# Nanobody substitutions against a DUF3876 domain-containing protein

The target is a DUF3876 domain-containing protein from Bacteroidales.

Target sequence: MIKTEITLQTKGRLIADPRFQLLGEWESCEGAPNDIEISEHGGRFFIFFGVNYNSELVEKSEMYPLHYDRDNDVFLFFKCGIRTELLPDPDGSFLTIYPNDSYKRKDGSFEDYSMHLTE

Starting nanobody, numbered sequentially like the target: QVQLQESGGGLVQPGGSLRLSCAASGDTSSIFMRGWYRQSPGKQRELVATIDDDGNTYHVYSVKGRFTISRENAKNAWYLQMNSLKPEDTGVYYCHAYDDELRESWGQGTQVTVSS

The two are predicted to dock like this:
Amino acid sequence: MIKTEITLQTKGRLIADPRFQLLGEWESCEGAPNDIEISEHGGRFFIFFGVNYNSELVEKSEMYPLHYDRDNDVFLFFKCGIRTELLPDPDGSFLTIYPNDSYKRKDGSFEDYSMHLTE
Amino acid sequence: QVQLQESGGGLVQPGGSLRLSCAASGDTSSIFMRGWYRQSPGKQRELVATIDDDGNTYHVYSVKGRFTISRENAKNAWYLQMNSLKPEDTGVYYCHAYDDELRESWGQGTQVTVSS
């Protein structure tokens, strides 16, 4: 088990905007229909649903703005007008899109991904 | 707000190619994220590809390697190059944009039909 310290710069970004902790690719792990990617473009965050892992396409490829509700400390997007919440686990390796879709971070931990943010 | 207009749709044989164009007018300097969606008969509209201000692209799995989104440097036109077309690509293609306030704009759609 190798642990990587989060840089001071990364910590400052997380305090200013907690959505930075969600950046990267996330792999479906409990029957969720698509992998997702969360990305930042000019201070605006998006969640992309791109690839179905099974032959039964339940959801279409989609893109939504990703928001943070600071008062409730919850991340969300609106799917067809319906508020949809997501929550990372404390160590940043998994996230849940309510009620039941679970994803794990591709290519390592949040710390591995966060090193790309510093440069 | 911006107005979007597609062009370039049509009838094409399987394996053929088409190039769709989106022309934007109005407050085009506010356009931030550009994309293409499609709607096949009897299905919901789905994302096809996006391109941001820095030129980063995203293509959905079903079109990756066959379709390529691109844009003009002036930010008021973008394109979808569609190669190796299949019958399942048949549908109405819409250009789409988010502006810097995350408001959406949609084109009216252009028909693409892939049939022998």
């Amino acid at each position: 088990m190798i642990k990587t310290e989060i840089t001071l710069q990364t910590k400052g970004r997380l305090i200013a905007d907690p959505r930075f902790q969600l950046l990267g690719e996330w792999e479906s792990c409990e029957g969720a229909p698509n992998d997702i990617e969360i990305s930042e473009h000019g201070g605006r965050f998006f969640i992309f649903f791109g690839v179905n892992y099974n032959s039964e396409l339940v959801e279409k490829s989609e893109m939504y703005p990703l928001h943070y509700d600071r008062d409730n400390d919850v991340f969300l997007f609106f799917k067809c007008g319906i508020r949809t919440e997501l929550l990372p686990d404390p160590d940043g390796s998994f996230l849940t899109i309510y009620p039941n879709d679970s994803y794990k971070r591709k290519d390592g931990s949040f710390e591995d991904y966060s090193m790309h943010l510093t440069e | 707000q911006v107005q979007l207009q597609e062009s370039g749709g049509g009838l094409v044989q399987p394996g053929g190619s088409l190039r769709l164009s989106c022309a934007a007018s109005g407050d085009t300097s506010s356009i931030f994220m550009r994309g293409w969606y499609r709607q096949s008969p009897g299905k919901q509209r789905e994302l096809v590809a996006t391109i941001d201000d820095d030129g980063n692209t995203y293509h959905v799995y079903s079109v990756k390697g066959r379709f390529t989104i691109s844009r003009e440097n002036a930010k008021n036109a973008w394109y979808l190059q569609m190669n190796s077309l299949k019958p399942e690509d048949t549908g109405v293609y819409y250009c789409h944009a988010y502006d810097d306030e995350l408001r959406e704009s949609w084109g009216q759609g252009t028909q693409v039909t892939v049939s022998s």

Nothing here is measured at the bench: the structures and all effects on binding are computational predictions.

## Round 1: Y98L

Adding Y98L to the binder should make binding much weaker. Y98, in CDR3, rests against the target's F46, M63 and P65, and the leucine variant has no reliably modelled position on the target. Leucine is still hydrophobic, but it is shorter and lacks a flat ring, so it may cover this patch poorly.

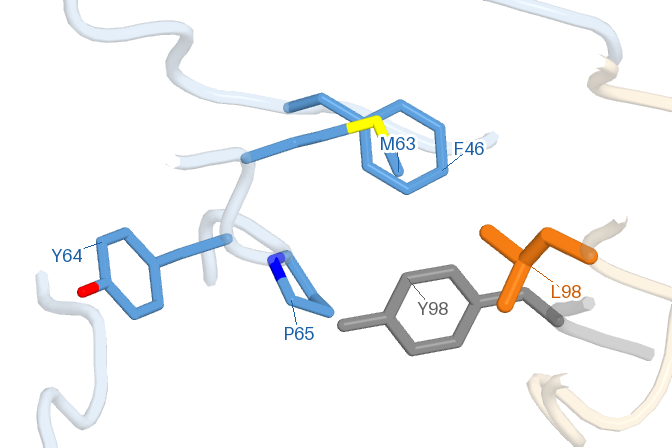
Y98L beside target F46, M63, Y64 and P65, with the old side chain gray, the new one orange and the target's residues blue. These views use one predicted model apiece and draw its polar contacts as dashes; the text goes by what most predictions agree on, which may be fewer bonds.

## Round 2: M33L

If M33L is made, the binder is predicted to bind far worse. M33, in CDR1, touches target H41, F46 and M63; with leucine, the complex is too uncertain to read contacts from. Swapping a flexible chain for a branched one may upset the fit in this particular background.

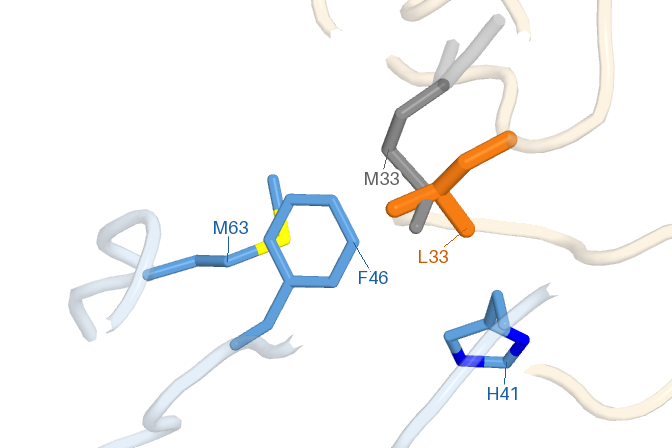
M33L with target H41, F46 and M63.

## Round 3: Y58D, Y98F and D100S

Predicted binding with Y58D, Y98F and D100S worsens sharply. In CDR2, Y58 lies against target F48 and hydrogen-bonds to the backbone of target G50. D58 gives up both for a salt bridge with target K60, while the binder's E46 leaves K60 and ends up near the like-charged target E59.

In CDR3, F98 keeps the tyrosine's partners and S100 keeps the backbone hydrogen bond to target R44. That makes position 58 a reasonable suspect, though the substitutions are not separated.

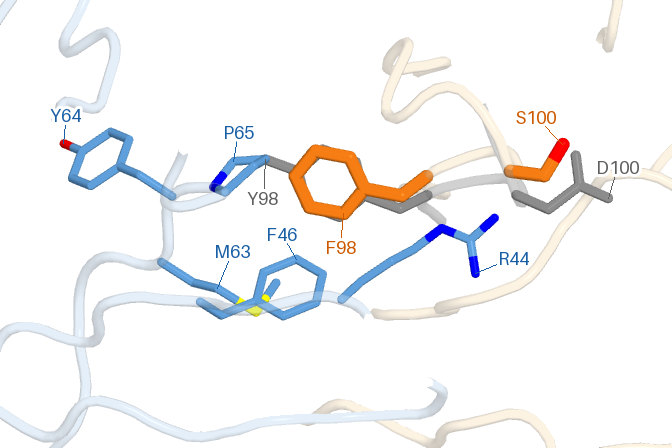
Y98F and D100S with target R44, F46, M63, Y64 and P65.

## Round 4: M33F

The computed affinity of the M33F variant comes out far behind that of the parent sequence. No dependable pose emerges. A rigid phenyl ring may be too bulky for the space methionine occupies among target H41, F46 and M63.

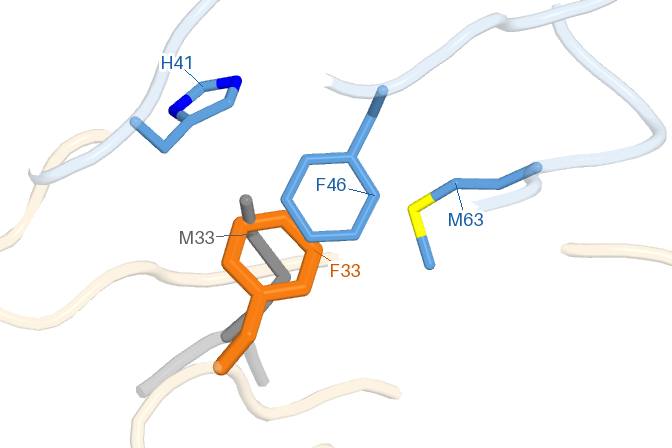
M33F with target H41, F46 and M63.

## Round 5: D52W, Y98D and D100S

Relative to the parent sequence, D52W with Y98D and D100S probably binds much worse. The variant cannot be placed with any certainty. D52, in CDR2, normally hydrogen-bonds to target H41, and tryptophan replaces its small carboxylate with a large ring. Y98D meanwhile puts a charge against a hydrophobic patch. Either could be costly, and the share due to D100S is unknown.

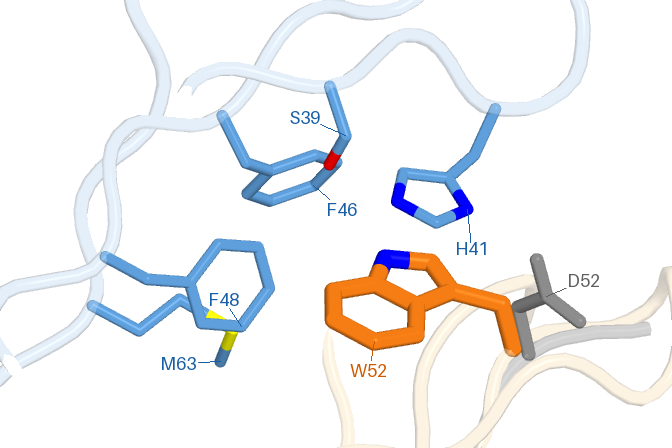
D52W laid onto the parent's pose, near target S39, H41, F46, F48 and M63.

## Round 6: D52N, Y58A and Y98F

Adding D52N, Y58A and Y98F should weaken binding greatly. The predicted pose is unreliable, so only the old contacts can guide us. The substitutions remove the charge beside target H41, the ring against target F48 and the hydroxyl at binder position 98. Losing the ring is the biggest change chemically, but that does not establish it as the cause.

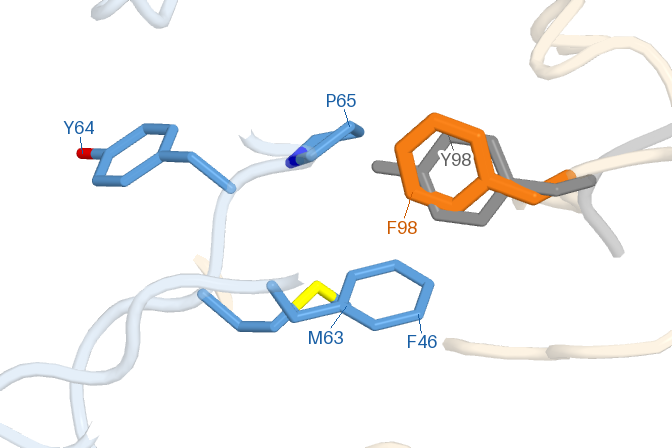
Y98F with target F46, M63, Y64 and P65.

## Round 7: M33L, D54R and E101D

With M33L, D54R and E101D, the binder is expected to bind far worse. Again there is no trustworthy pose. Neither D54 in CDR2 nor E101 in CDR3 has a stable target contact in the parent sequence. M33L alone gives a similar result in round 2, so this says little about the other two.

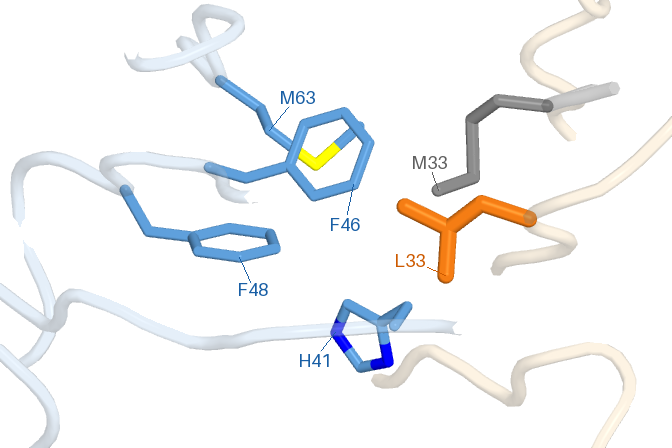
M33L with target H41, F46, F48 and M63.

## Round 8: F32T, D52N and Y98W

Modelled binding with F32T, D52N and Y98W drops steeply. F32, in CDR1, sits against target H41, R44 and F46, a surface that threonine is probably too small to cover. D52N alters a hydrogen-bond partner of H41, and Y98W adds bulk beside F46. The complex is too poorly defined to tell which matters most.

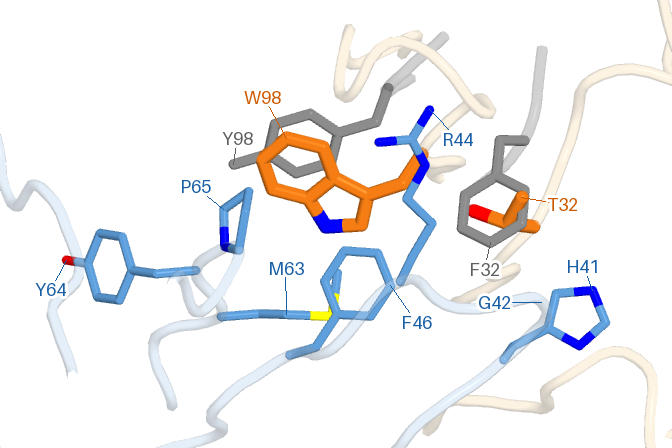
Y98W and F32T with target H41, G42, R44, F46, M63 and P65.

## Round 9: Y58L, Y98V and D100E

Set against the parent sequence, the predicted affinity of the Y58L, Y98V and D100E variant falls far short. It has no convincing pose. The rings facing target F48 and F46 both become smaller aliphatic groups, and the residue whose backbone bonds to target R44 gets a longer side chain. Lost aromatic packing is a plausible explanation, in line with round 1.

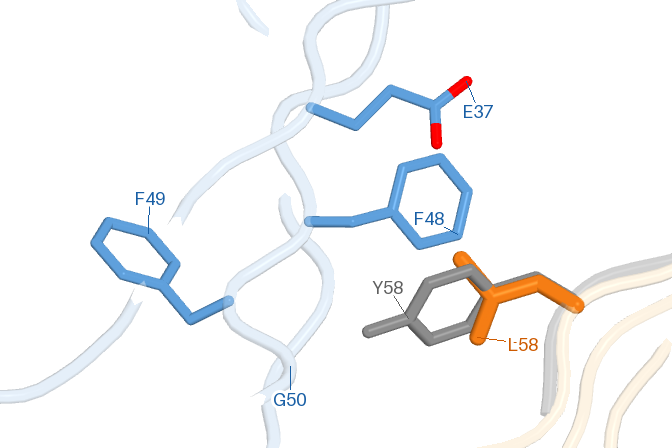
Y58L laid onto the parent's pose, near target E37, F48, F49 and G50.

## Round 10: M33Y

Relative to the parent sequence, M33Y probably binds much worse. As with phenylalanine, the binder finds no well-defined position. Both results suggest that an aromatic ring is a poor replacement for methionine next to target H41, F46 and M63.

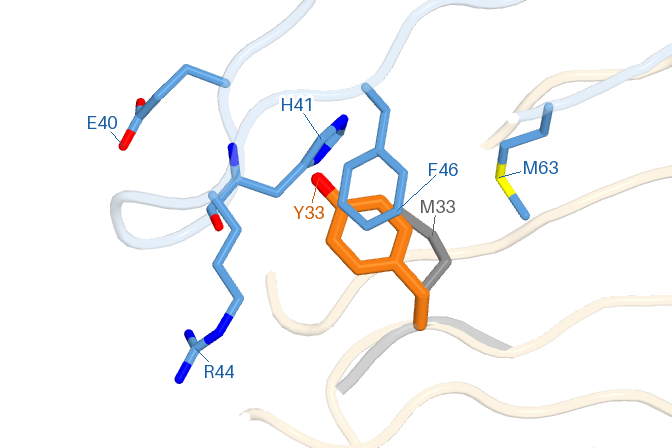
M33Y laid onto the parent's pose, near target E40, H41, R44, F46 and M63.

## Round 11: Y98W

Y98W on its own should make binding much weaker. Tryptophan still reaches target F46, M63 and P65, and the only loss is between binder L47 and target E62, so the contacts do not explain the size of the drop. With leucine also faring badly, the site seems to need tyrosine's particular shape or chemistry.

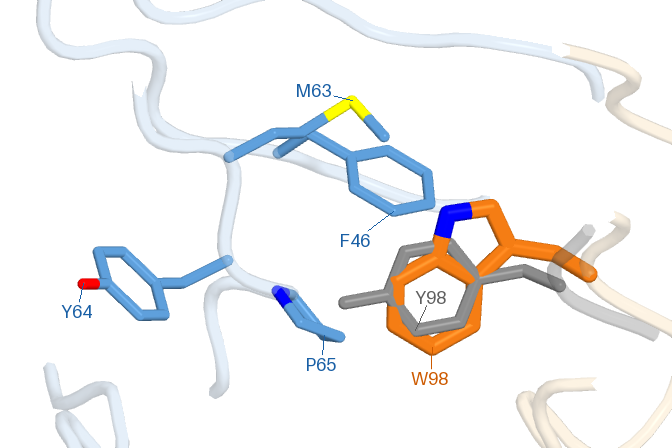
Y98W with target F46, M63, Y64 and P65.

## Round 12: Y58H

If Y58H is made, the binder is predicted to bind better. Histidine keeps a ring against target F48 and trades the hydrogen bond to target G50 for one to target E37. The binder's framework Y61 also gains a backbone-to-backbone hydrogen bond with target V51.

An imidazole can lie against an aromatic neighbour while donating a hydrogen bond to a carboxylate, which probably suits this spot. Y58H is carried forward into the parent sequence.

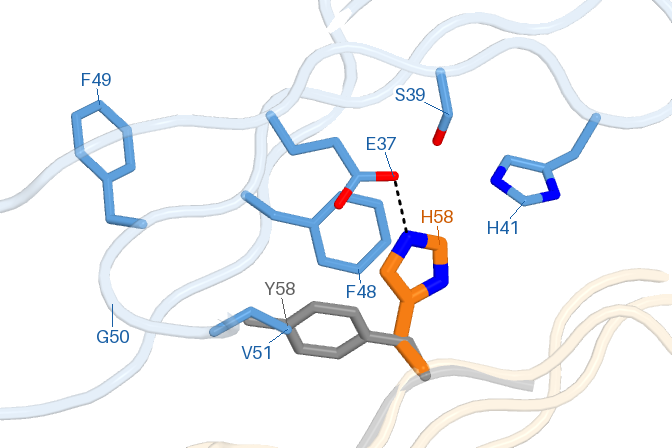
Y58H with target E37, S39, H41, F48, G50 and V51.

## Round 13: M33L on the Y58H background

Predicted binding with M33L worsens. Leucine keeps target F46 and picks up P65, but loses H41 and M63. Elsewhere, binder E46 leaves target K60 and binder Y61 loses its bond to target V51. The penalty is milder than in round 2, which suggests that the effect of leucine depends on the rest of the binder.

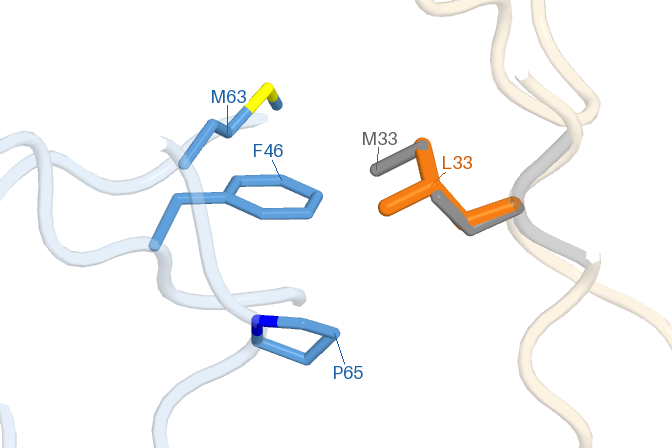
M33L with the old binder laid onto the new pose, near target F46, M63 and P65.

## Round 14: F32L

The computed affinity of the F32L variant comes out about even with the parent's. Leucine retains the phenylalanine's contacts with target R44 and F46 and adds G42. Binder H58 and L102 gain packing with target E37 and F46 respectively, while binder Y61 loses its bond to target V51. A sizeable hydrophobic side chain appears sufficient here, but with no advantage to leucine, F32 stays.

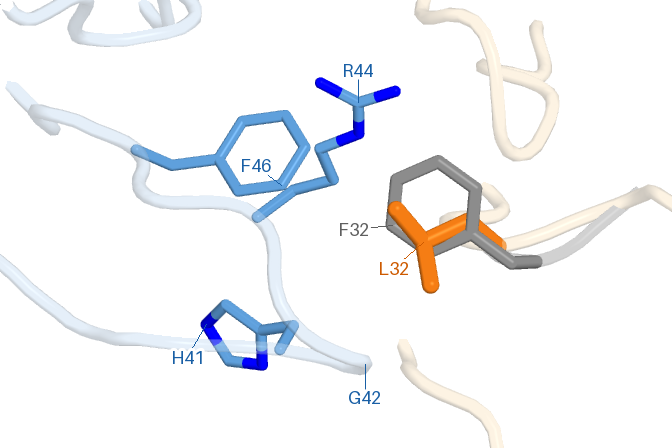
F32L with target H41, G42, R44 and F46.

## Round 15: F32W, D52E and H59G

Relative to the parent sequence, F32W with D52E and H59G probably binds far worse. No reliable complex is obtained. Tryptophan adds bulk beside target R44 and F46, and glutamate lengthens the side chain that bonds to target H41. In CDR2, H59 only grazes target V51, but glycine could loosen the backbone there. Any of these might contribute.

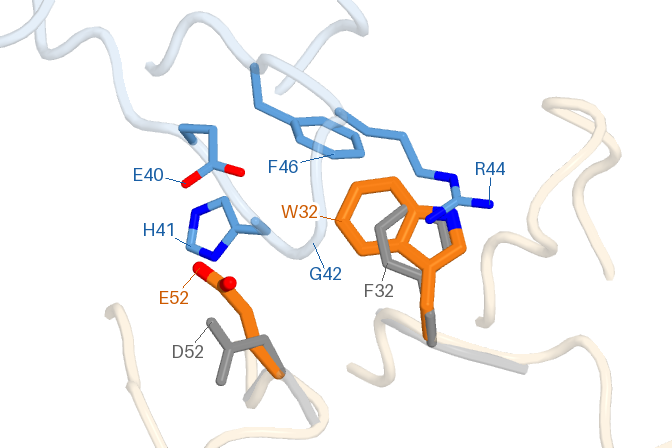
F32W and D52E laid onto the parent's pose, near target E40, H41, G42, R44 and F46.

## Round 16: M33L, N56K and H59F

Adding M33L, N56K and H59F should make binding tighter. N56, in CDR2, has no lasting target contact, whereas K56 forms a salt bridge with target E37 and lies against H41. F59 engages target N52 through backbone hydrogen bonds, so the ring may act indirectly, by positioning the chain. L33 touches target F46 and M63 but lacks methionine's contact with H41.

Binder F32 now meets target H41, binder Y37 reaches target M63, and binder L47 adds a backbone hydrogen bond to target S61. The contacts from binder E46 to target K60 and from binder Y61 to target V51 are lost.

Since M33L alone is unfavorable in round 13, the gain probably comes from the CDR2 pair or from the combination. All three substitutions join the parent sequence.

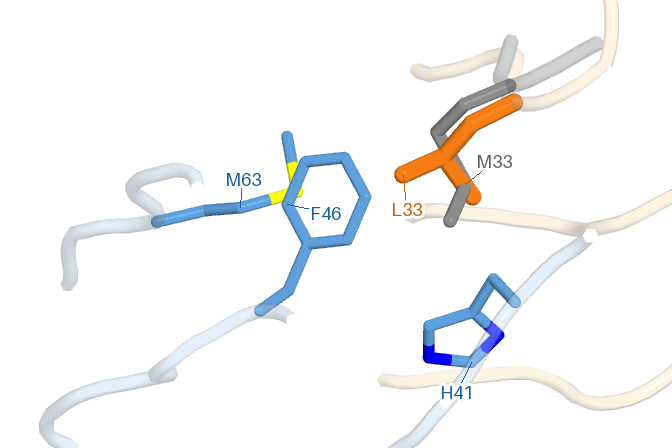
M33L with target H41, F46 and M63.

## Round 17: H58F, F59H and E101D

With H58F, F59H and E101D, the binder is expected to bind worse. F58 still touches target F48 and V51, but its side chain cannot hydrogen-bond to E37. Returning to H59 removes the backbone bonds to target N52, and D101 loses a marginal contact with target R44.

Binder L47, Y61 and K64 also lose interactions with target S61, N54 and N52 respectively. New packing from binder L33 to target H41 and binder E46 to target K60 apparently does not compensate. The lost hydrogen bonds are a likely cause, though no substitution is isolated.

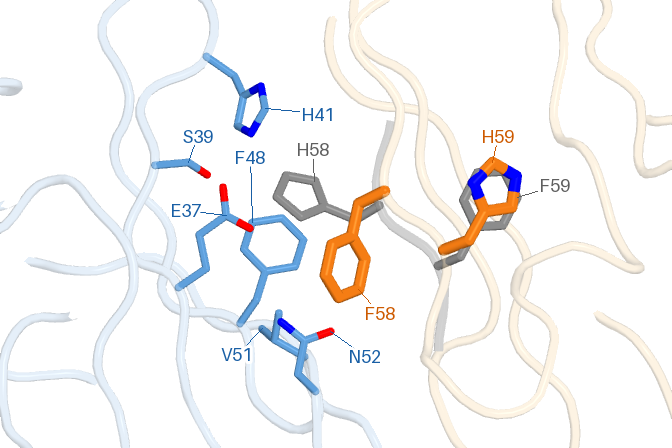
H58F and F59H with target E37, S39, H41, F48, V51 and N52.

## Round 18: L102Y

Modelled binding with L102Y worsens. In CDR3, tyrosine touches the same target residues as leucine: R44, F46 and P65. The losses are in the framework, where binder Y61 leaves target S55 and binder K64 lets go of target N52. The larger ring may shift the whole binder enough to loosen that edge, so L102 stays.

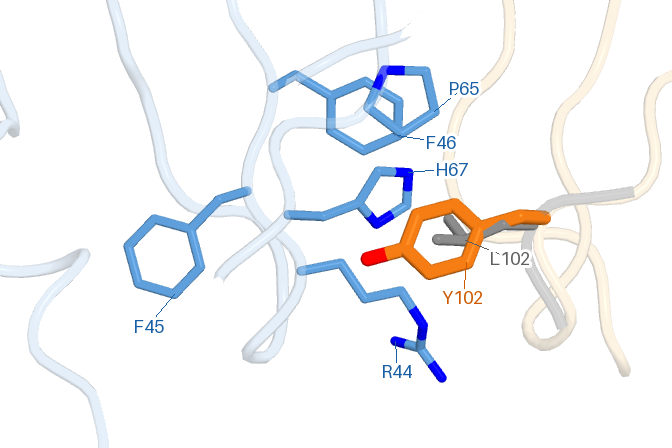
L102Y with target R44, F45, F46, P65 and H67.

## The best design and what the target wants

The best design is the one from round 16, carrying M33L, N56K, Y58H and H59F. It is predicted to bind far better than the starting nanobody, with a confidently modelled interface.

Final sequence: QVQLQESGGGLVQPGGSLRLSCAASGDTSSIFLRGWYRQSPGKQRELVATIDDDGKTHFVYSVKGRFTISRENAKNAWYLQMNSLKPEDTGVYYCHAYDDELRESWGQGTQVTVSS

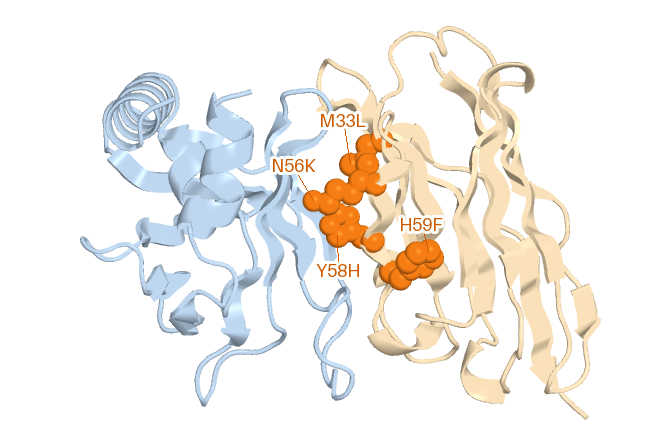
The whole final complex, with the target pale blue, the binder pale orange and side chains that differ from the start as orange spheres.

The predictions favor close-fitting hydrophobic cover over the target's F46, M63 and P65. That means tyrosine at binder position 98, leucine at 102, and phenylalanine or leucine at 32. Position 33 suits methionine, or leucine when accompanied by K56 and F59.

Beside this patch, they favor polar groups matched to their partners. Binder D52 hydrogen-bonds to target H41, and the backbone of binder D100 bonds to target R44, although neither position is tested alone. Target E37 takes a salt bridge from binder K56 and a hydrogen bond from binder H58, whose ring also covers target F48. Y58H is the only substitution shown to improve the prediction by itself.

The favored pose also relies on binder F59, Y61 and K64 along the target's N52 to S55 loop, and on binder L47 against target F48 and S61 to M63, so framework residues deserve as much care as the CDRs.

The predictions argue against aromatic rings at binder position 33, leucine or tryptophan at 98, and tyrosine at 102. Variants that remove the ring or its hydrogen-bonding ability at 58 also fare poorly, though always alongside other substitutions.